# Mutating a minibinder against a 2OG-Fe(II) oxygenase

The target is a 2OG-Fe(II) oxygenase from Gammaproteobacteria, possibly a single domain of the full protein. The binding site consists of a β-strand and its neighbouring strands and loops.

Target sequence: MLLLQSMWPLPFDVYVLRFRTGSEIAPHTDPVSIGRHFRCNVVIWRAQEGGEFVCAAPIFASRRIKLFRPDACEHSVTRVVRGTRYVLSIGWVRRSDSLSARRPRSS

Starting binder, 82 residues: ERIFLEIFPLTPRGNYSIALAQDGDRALVRVRDPRGRVLEIRAKGKLRFASSPRAFAYVDEKGRRGYFFFDPRRARVALRFE

Modelled complex:
């Protein structure tokens, strides 16, 4: 299976993140030099205790999926007290020129 | 040292691993490429996290803001200041 070949022509990245017991991410933002950074985090495996993703203003949030803007929205992961957390993270950057992305289907 | 996060980018050139750690007053980024080679950068200051493994926010002891940039094509990590 060639996951990265199917995704490589597209303007996005894919990561697996591992948070071991004792890991935490302090509240922060991740500015980008151009465009807007969108990120979709999918929890593959929850820690037994702790390791919760916190985001002030997610675009979409469900039990397993958080869609947000790391460049604009403060976010964190609380300390993993017990267990290990795995997250599949998919990110992309949209350019500011959104008008070209709104073409009518008949164009 | 204390590992805060491990990142495994999925790339067509193979599996990289990136560990972000704080060892006292030093931030550390350790990259293992698909061939097992290890690149490590240490600097005084606090590692601030980016949600993109290609750029990790960093603030040195003098408050200067920058980031570590990972280039998967060249298997390099660079420190850039704003």
């Amino acid at each position: 299976m060639l996951l990265l070949q199917s995704m490589w022509p597209l303007p996005f990245d894919v990561y697996v993140l591992r948070f071991r017991t004792g890991s935490e991410i302090a509240p922060h933002t991740d500015p980008v030099s151009i465009g807007r950074h969108f990120r979709c985090n999918v929890v593959i495996w929850r820690a037994q205790e702790g390791g919760e993703f916190v985001c002030a203003a997610p675009i979409f949030a469900s039990r397993r999926i958080k869609l947000f803007r790391p460049d604009a929205c403060e976010h964190s992961v609380t300390r993993v007290v017990r267990g290990t957390r795995y997250v599949l993270s998919i990110g992309w950057v949209r350019r500011s020129d959104s008008l070209s992305a709104r073409r009518p289907r008949s164009s | 040292e204390r590992i805060f996060l491990e990142i495994f980018p999925l790339t067509p050139r193979g599996n990289y691993s990136i560990a972000l750690a704080q060892d006292g007053d030093r931030a550390l980024v350790r990259v293992r490429d698909p061939r097992g080679r290890v690149l490590e950068i240490r600097a005084k200051g606090k590692l601030r996290f980016a949600s993109s493994p290609r750029a990790f926010a960093y603030v040195d002891e003098k408050g200067r803001r920058g980031y570590f940039f990972f280039d998967p094509r060249r298997a390099r990590v660079a420190l850039r200041f704003e």

The binder's first strand pairs with the target strand running from Val14 to Phe19. Each step mutates the running best and is compared with it. All structures and effects on binding here are computed, not measured.

## Step 1: Glu6Ala

Q: Binder Glu6 pairs its backbone with target Arg18, and packs against and forms salt bridges with Arg18 and Arg20. Would Glu6Ala be expected to raise or lower binding?

A: Lower it, most likely, and by a lot. No reliable binding pose emerges. Alanine has neither the charge nor the reach to engage the arginines, which probably explains the loss. The starting design remains the running best.

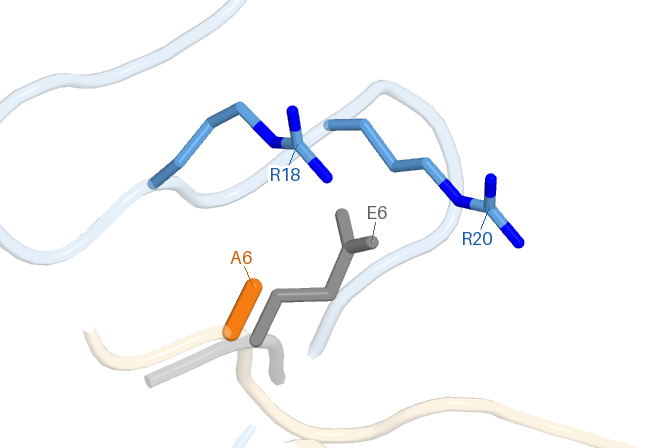
Glu6Ala near target Arg18 and Arg20, with the old side chain gray, the new one orange and target residues blue. Here and below, any dashes link polar atoms that lie close in one sampled model; the text goes by what most predictions agree on, which may be fewer bonds.

## Step 2: Leu5Ala

Q: Binder Leu5 rests against target Phe19 and Ile25. How does predicted affinity change with Leu5Ala?

A: It falls. Alanine still meets Phe19 but no longer reaches Ile25, suggesting that this hydrophobic patch needs a larger side chain to cover it. Leu5 stays.

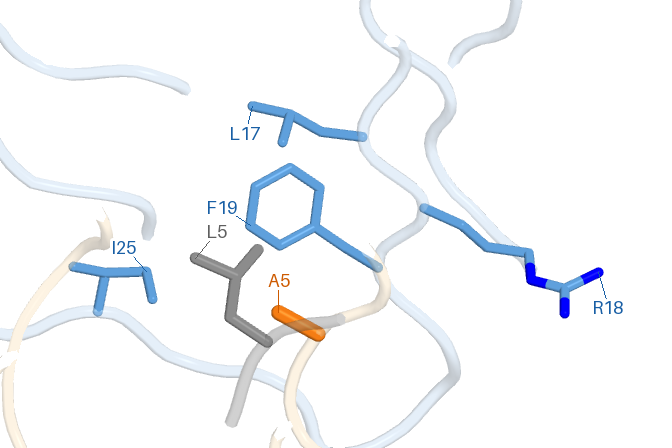
Leu5Ala with target Leu17, Arg18, Phe19 and Ile25.

## Step 3: Tyr58Arg

Q: Binder Tyr58, in the fifth strand, has no lasting contact with the target. Does Tyr58Arg tend to improve or spoil predicted binding?

A: It tends to improve it, and this becomes the running best. Arg58 only grazes target Thr29, but the binder repositions. Its Phe49 now packs against target Leu17, its Ser51 gains a backbone hydrogen bond with target His37, and its Pro53 trades target Tyr15 for Val32. The benefit may come from this new seating more than from the arginine's own contact.

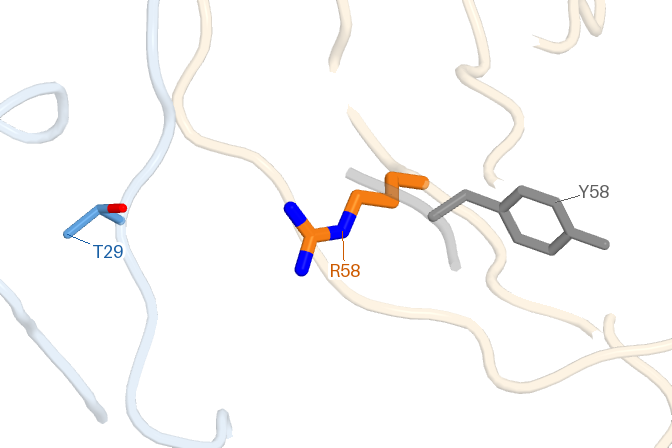
Tyr58Arg beside target Thr29.

## Step 4: Glu1Gln

Q: Glu1, at the binder's N-terminus, makes no steady target contact. Relative to the running best, should Glu1Gln raise or lower binding?

A: Neither; binding would likely stay about the same. Gln1 also stays clear of the target, so the charge here seems unimportant. The pose moves, bringing binder Ser51 against target Arg39 and taking binder Phe49 off target Ile25. The mutation is not kept.

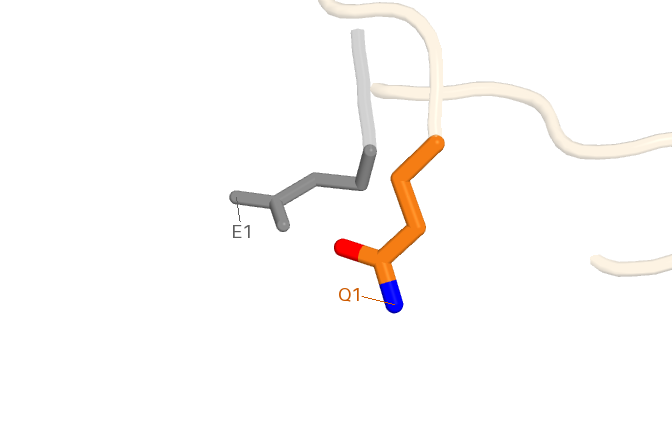
Glu1Gln, with no target residue near enough to draw.

## Step 5: Phe8Val

Q: Binder Phe8 pairs its backbone with target Val16 and lies against Val16 and Arg18. What does Phe8Val do to predicted affinity?

A: It falls sharply. Valine preserves the pairing and the Val16 contact but loses Arg18, and new packing of binder Leu10 on target Val16 does not compensate. A broad aromatic ring can lie along an arginine side chain, which valine is probably too short to do. Phe8 stays.

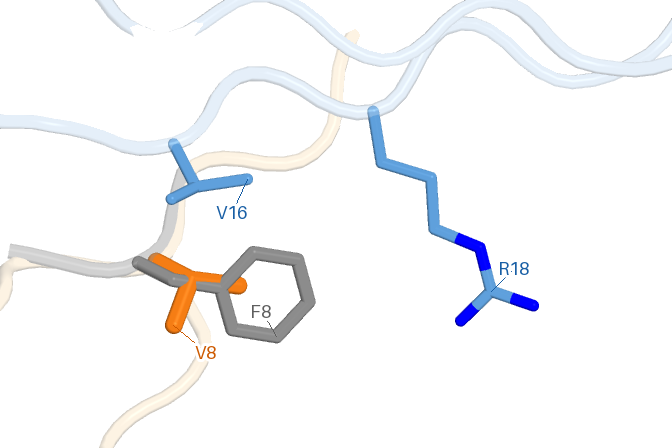
Phe8Val with target Val16 and Arg18.

## Step 6: Glu6Gln/Ala50Val/Ser51Ile

Q: Binder Glu6 forms salt bridges with target Arg18 and Arg20. In a binder loop, Ala50 brushes target Asp30, while Ser51 makes backbone hydrogen bonds with target Asp30 and His37 and packs against Pro70. Could you tell me whether Glu6Gln/Ala50Val/Ser51Ile improves or spoils modelled binding?

A: It spoils it badly, leaving no trustworthy pose, and is discarded. The lost charge could be responsible, as could crowding from branched side chains in the loop. This step alone cannot separate them.

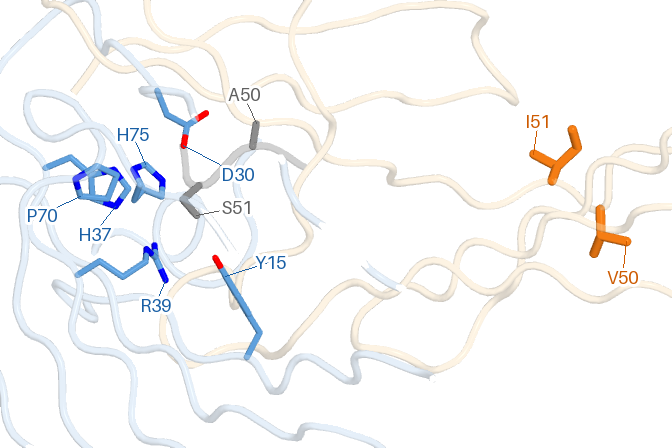
Ser51Ile and Ala50Val, overlaid on the earlier design's pose, with target residues including Asp30, His37 and Pro70.

## Step 7: Phe70Tyr

Q: Binder Phe70, in the sixth strand, has no consistent target contact. Would you expect Phe70Tyr to raise or lower binding?

A: Neither; it would likely leave binding about unchanged. Tyr70 just reaches target Ser6, while binder Pro53 loses its packing on target Val32. The added hydroxyl appears to find no useful partner, and Phe70 stays.

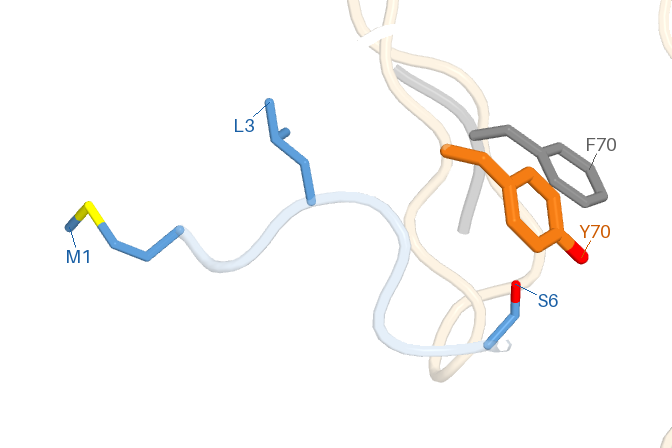
Phe70Tyr near target Met1, Leu3 and Ser6.

## Step 8: Glu6Gln

Q: Binder Glu6 lies along target Arg18 and pairs its charge with Arg18 and Arg20. What happens to predicted affinity with Glu6Gln alone?

A: It falls steeply, and the complex has no dependable pose. Glutamine is nearly the same shape as glutamate but neutral, which points to the charge as the feature that matters. This mutation is enough to account for step 6, though the loop mutations there remain untested on their own. Glu6 stays.

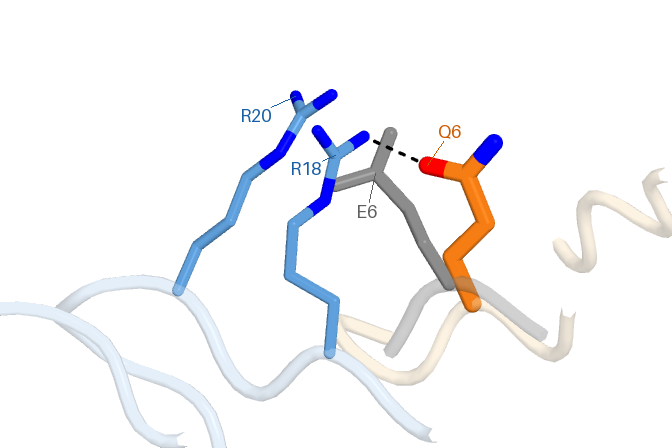
Glu6Gln facing target Arg18 and Arg20.

## Step 9: Asn15Leu

Q: Binder Asn15, in the second strand, does not steadily touch the target. Is Asn15Leu predicted to improve or spoil binding?

A: It is predicted to improve it, and joins Tyr58Arg in the running best. Leu15 makes no steady target contact either, so the contacts do not explain the gain. Leucine generally suits strands better than asparagine and might steady the binder's fold, but that is a guess.

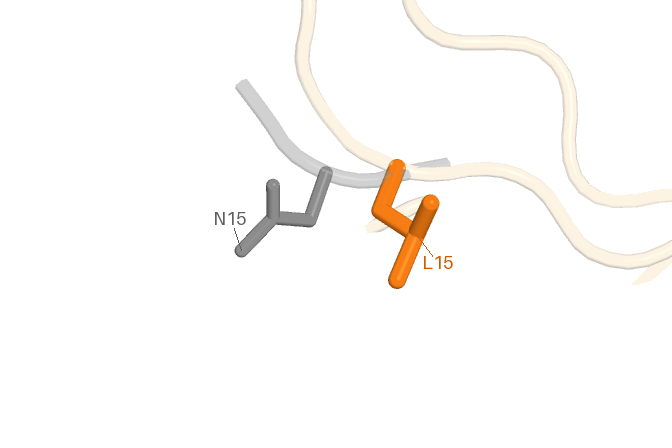
Asn15Leu, with no target residue within drawing range.

## Step 10: Ser52His

Q: Binder Ser52, a loop residue, lightly touches target His37. Would Ser52His be expected to raise or lower binding?

A: Lower it, most likely. Yet histidine adds contacts, packing against target Asp30 and Val32 and hydrogen-bonding to the backbone of Pro31. Fitting the ring in may carry a cost that these do not repay, though the contacts themselves show no cause. Ser52 stays.

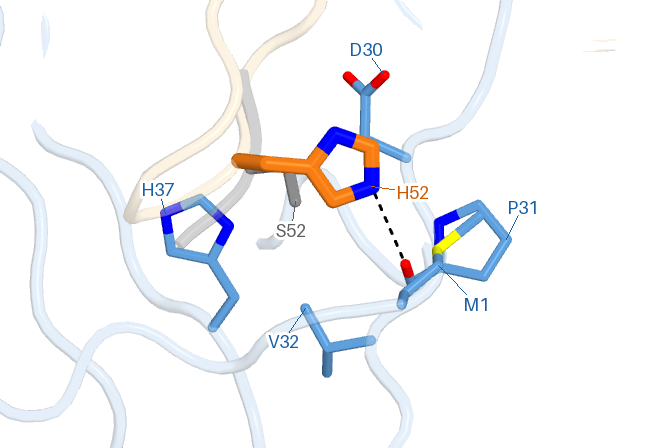
Ser52His among target Asp30, Pro31, Val32 and His37.

## Step 11: Ile7Ser

Q: Binder Ile7 nestles against target Tyr15 and Leu17. How does predicted affinity respond to Ile7Ser?

A: It drops sharply, and no convincing pose is found. Small, polar serine probably leaves those hydrophobic side chains uncovered, and it is also less inclined than isoleucine to hold a strand shape. Ile7 stays.

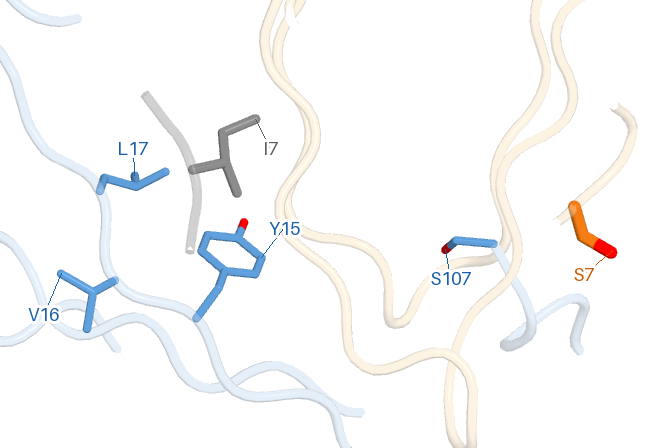
Ile7Ser, overlaid on the earlier design's pose, near target Tyr15, Val16 and Leu17.

## Step 12: Glu6Arg

Q: Binder Glu6 has backbone pairing with target Arg18 and salt bridges to Arg18 and Arg20. Could you say whether Glu6Arg tends to improve or spoil predicted binding?

A: It tends to spoil it severely. Arg6 keeps the backbone pairing and packing with target Arg18, but puts a positive charge beside it and loses the salt bridges. The pose shifts, and binder Leu5 comes off target Leu17. Together with alanine and glutamine, this suggests that length and polarity cannot replace the negative charge. Glu6 stays.

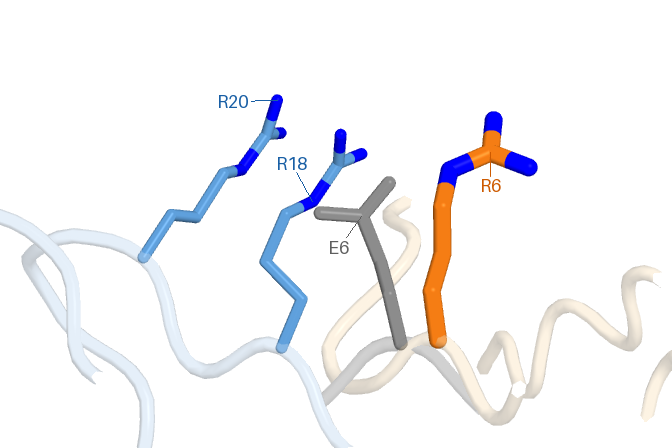
Glu6Arg next to target Arg18 and Arg20.

## Step 13: Leu5Glu

Q: In the running best, binder Leu5 sits against target Leu17 and Phe19. Should Leu5Glu raise or lower binding?

A: Lower it, most likely, and greatly; the model finds no credible pose. Neighbouring side chains in a strand point opposite ways, so position 5 faces hydrophobic residues while position 6 faces arginines. Burying a carboxylate on the hydrophobic side is probably costlier than merely shortening the side chain to alanine. Leu5 stays.

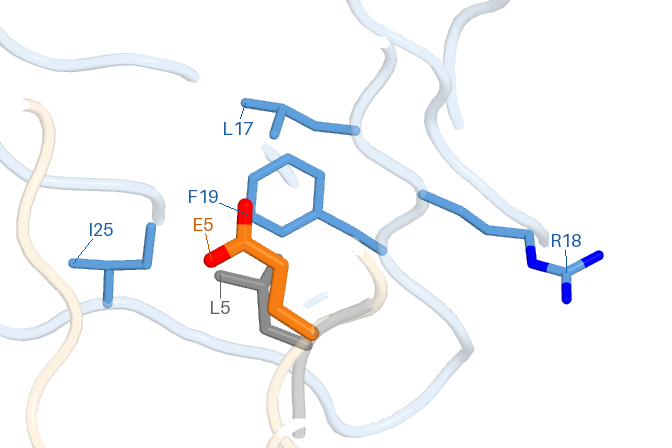
Leu5Glu with target Leu17, Arg18, Phe19 and Ile25.

## Step 14: Pro9Leu/Leu10Phe/Arg54Asp

Q: Binder Pro9 skims target Val14 and Tyr15, binder Leu10 pairs with and packs against target Val14, and binder Arg54 has no stable target contact. What change in predicted affinity follows Pro9Leu/Leu10Phe/Arg54Asp?

A: It rises, and all three mutations enter the running best. Leu9 packs against target Ser6 and Tyr15. Phe10 keeps the Val14 pairing, spreads over Val14, Tyr15 and Val16, and adds a backbone hydrogen bond with Ser6. Asp54 hydrogen-bonds to the side chain and backbone of target Ser33.

As the pose adjusts, binder Thr11 and Phe70 meet target Ser6, and binder Pro12 meets target Met7. Wider hydrophobic coverage and the new hydrogen bonds could each help, but no single mutation can be credited.

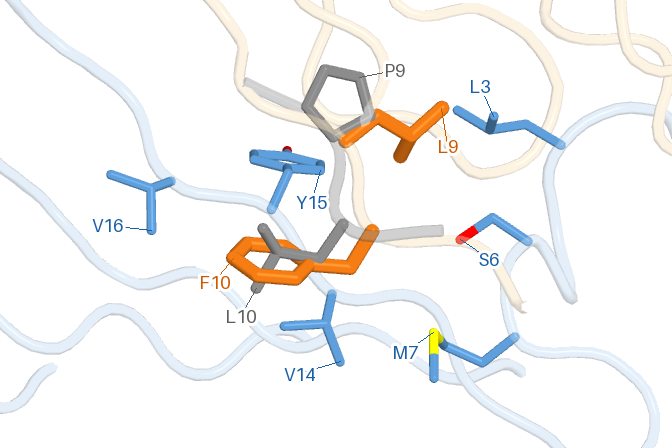
Leu10Phe and Pro9Leu with target residues including Ser6, Val14, Tyr15 and Val16.

## Step 15: Phe69His

Q: Binder Phe69, in the sixth strand, leans on target Leu2. Does Phe69His improve or spoil modelled binding?

A: It tends to spoil it. The more polar histidine loses Leu2, and the binder shifts. Its Leu9 and Thr11 leave target Ser6, and its Ser51 leaves target Pro70 while gaining a hydrogen bond to Asp30. The phenylalanine may help hold the target's N-terminal segment against the binder, and it stays.

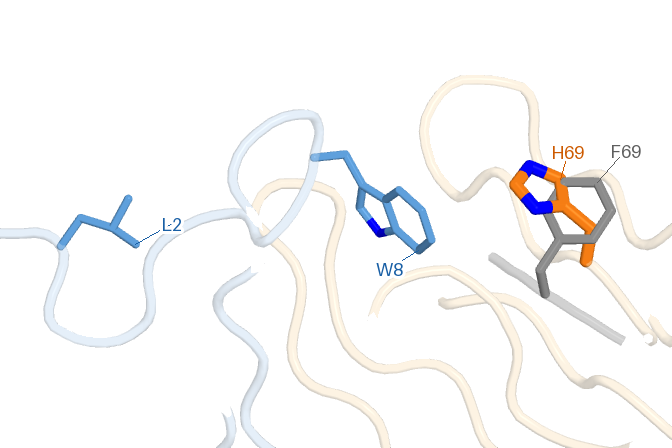
Phe69His near target Leu2 and Trp8.

## Step 16: Phe8Ile/Thr11Gln/Pro72Trp

Q: Binder Phe8 covers target Val16 and Arg18, binder Thr11 packs against target Ser6, and binder Pro72 grazes target Leu2. Would Phe8Ile/Thr11Gln/Pro72Trp be expected to raise or lower binding?

A: Lower it, most likely, by a wide margin, so none is kept. Ile8 retains target Val16 but loses Arg18, Gln11 has no steady contact, and Trp72 packs against target Trp8. In the shifted pose, binder Leu9 loses target Ser6 and binder Pro12 loses target Met7. The echo of Phe8Val makes position 8 a suspect, although the other mutations may contribute.

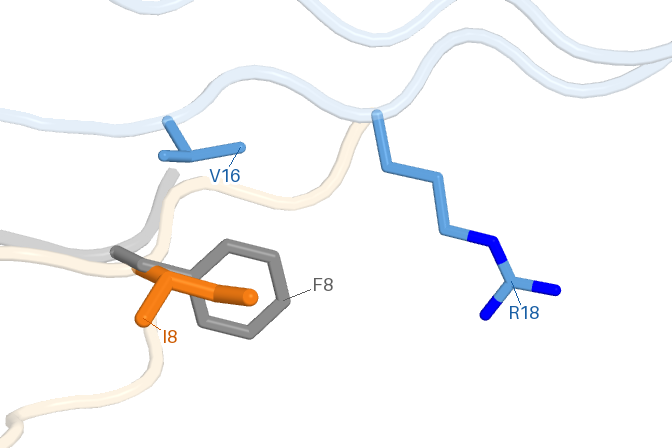
Phe8Ile with target Val16 and Arg18.

## Step 17: Arg58Leu

Q: Binder Arg58 makes only glancing contact with target Thr29. How does Arg58Leu alter predicted affinity?

A: It falls a long way. Leu58, like the original tyrosine, has no steady target contact. So faint a touch hardly explains so large a loss; arginine's charge or reach may support the pose indirectly. Arg58 stays.

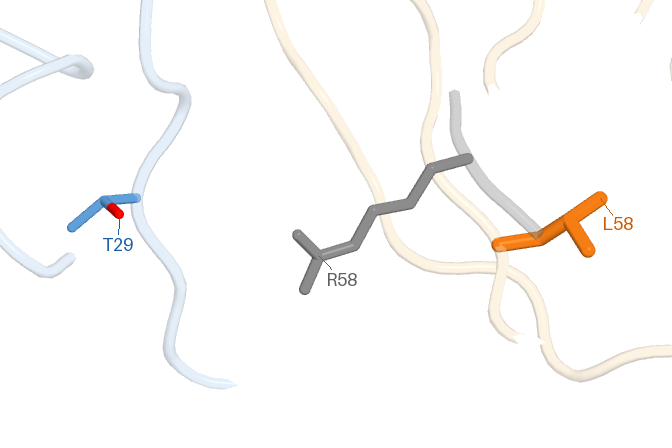
Arg58Leu beside target Thr29.

## Step 18: Glu6Pro/Ala50Glu/Asp54Ser

Q: Binder Glu6 engages target Arg18 and Arg20, binder Ala50 brushes target Asp30, and binder Asp54 hydrogen-bonds to target Ser33. Can you tell me whether Glu6Pro/Ala50Glu/Asp54Ser tends to improve or spoil predicted binding?

A: It tends to spoil it badly, with no reliable pose, and is discarded. Proline lacks both the charge and the backbone NH used in strand pairing, so position 6 is the likeliest cause. Glu50 might also repel target Asp30, and Ser54 might lose hold of target Ser33, but neither is tested alone.

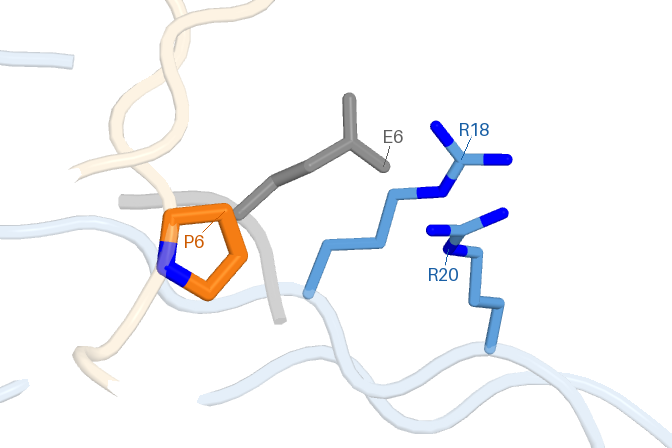
Glu6Pro with target Arg18 and Arg20.

## The overall best

The best design comes from step 14 and carries Pro9Leu/Leu10Phe/Asn15Leu/Arg54Asp/Tyr58Arg. It is predicted to bind far better than the starting design, with a confidently modelled interface.

Final binder: ERIFLEIFLFTPRGLYSIALAQDGDRALVRVRDPRGRVLEIRAKGKLRFASSPDAFARVDEKGRRGYFFFDPRRARVALRFE

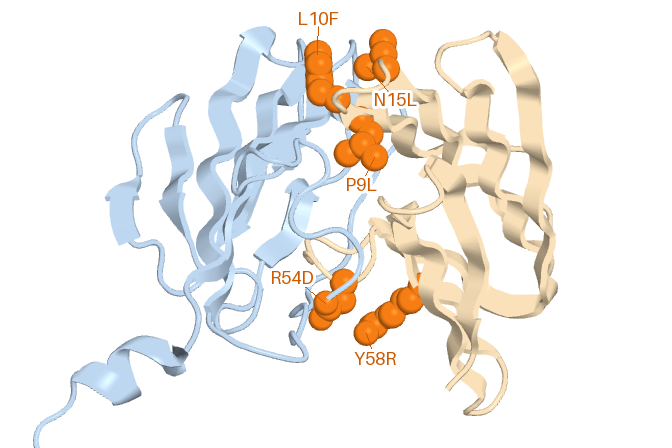
The whole final complex, with the target pale blue, the binder pale orange and side chains that differ from the start as orange spheres.

## What this target wants from a binder

The predictions favor a binder strand that pairs with the target's backbone at Val14, Val16 and Arg18. One face needs substantial hydrophobic side chains: Leu5 against target Leu17 and Phe19, and Ile7 against target Tyr15 and Leu17. The other needs the negative charge of Glu6 for target Arg18 and Arg20, and the aromatic ring of Phe8 across target Val16 and Arg18.

Around this core, the predictions favor binder Phe69 against target Leu2 and, as a group, binder Leu9, Phe10 and Asp54, which reach target Ser6, Val14 to Val16, and Ser33. They also favor binder Arg58 and Leu15, for reasons the contacts leave unclear. Binder Phe49, Ser51 and Pro53 contribute contacts too, but none is tested individually.

The changes to avoid, by these predictions, are neutral or positive residues at binder position 6, small or polar residues at 5 and 7, β-branched replacements at 8, histidine at 52 or 69, and leucine at 58.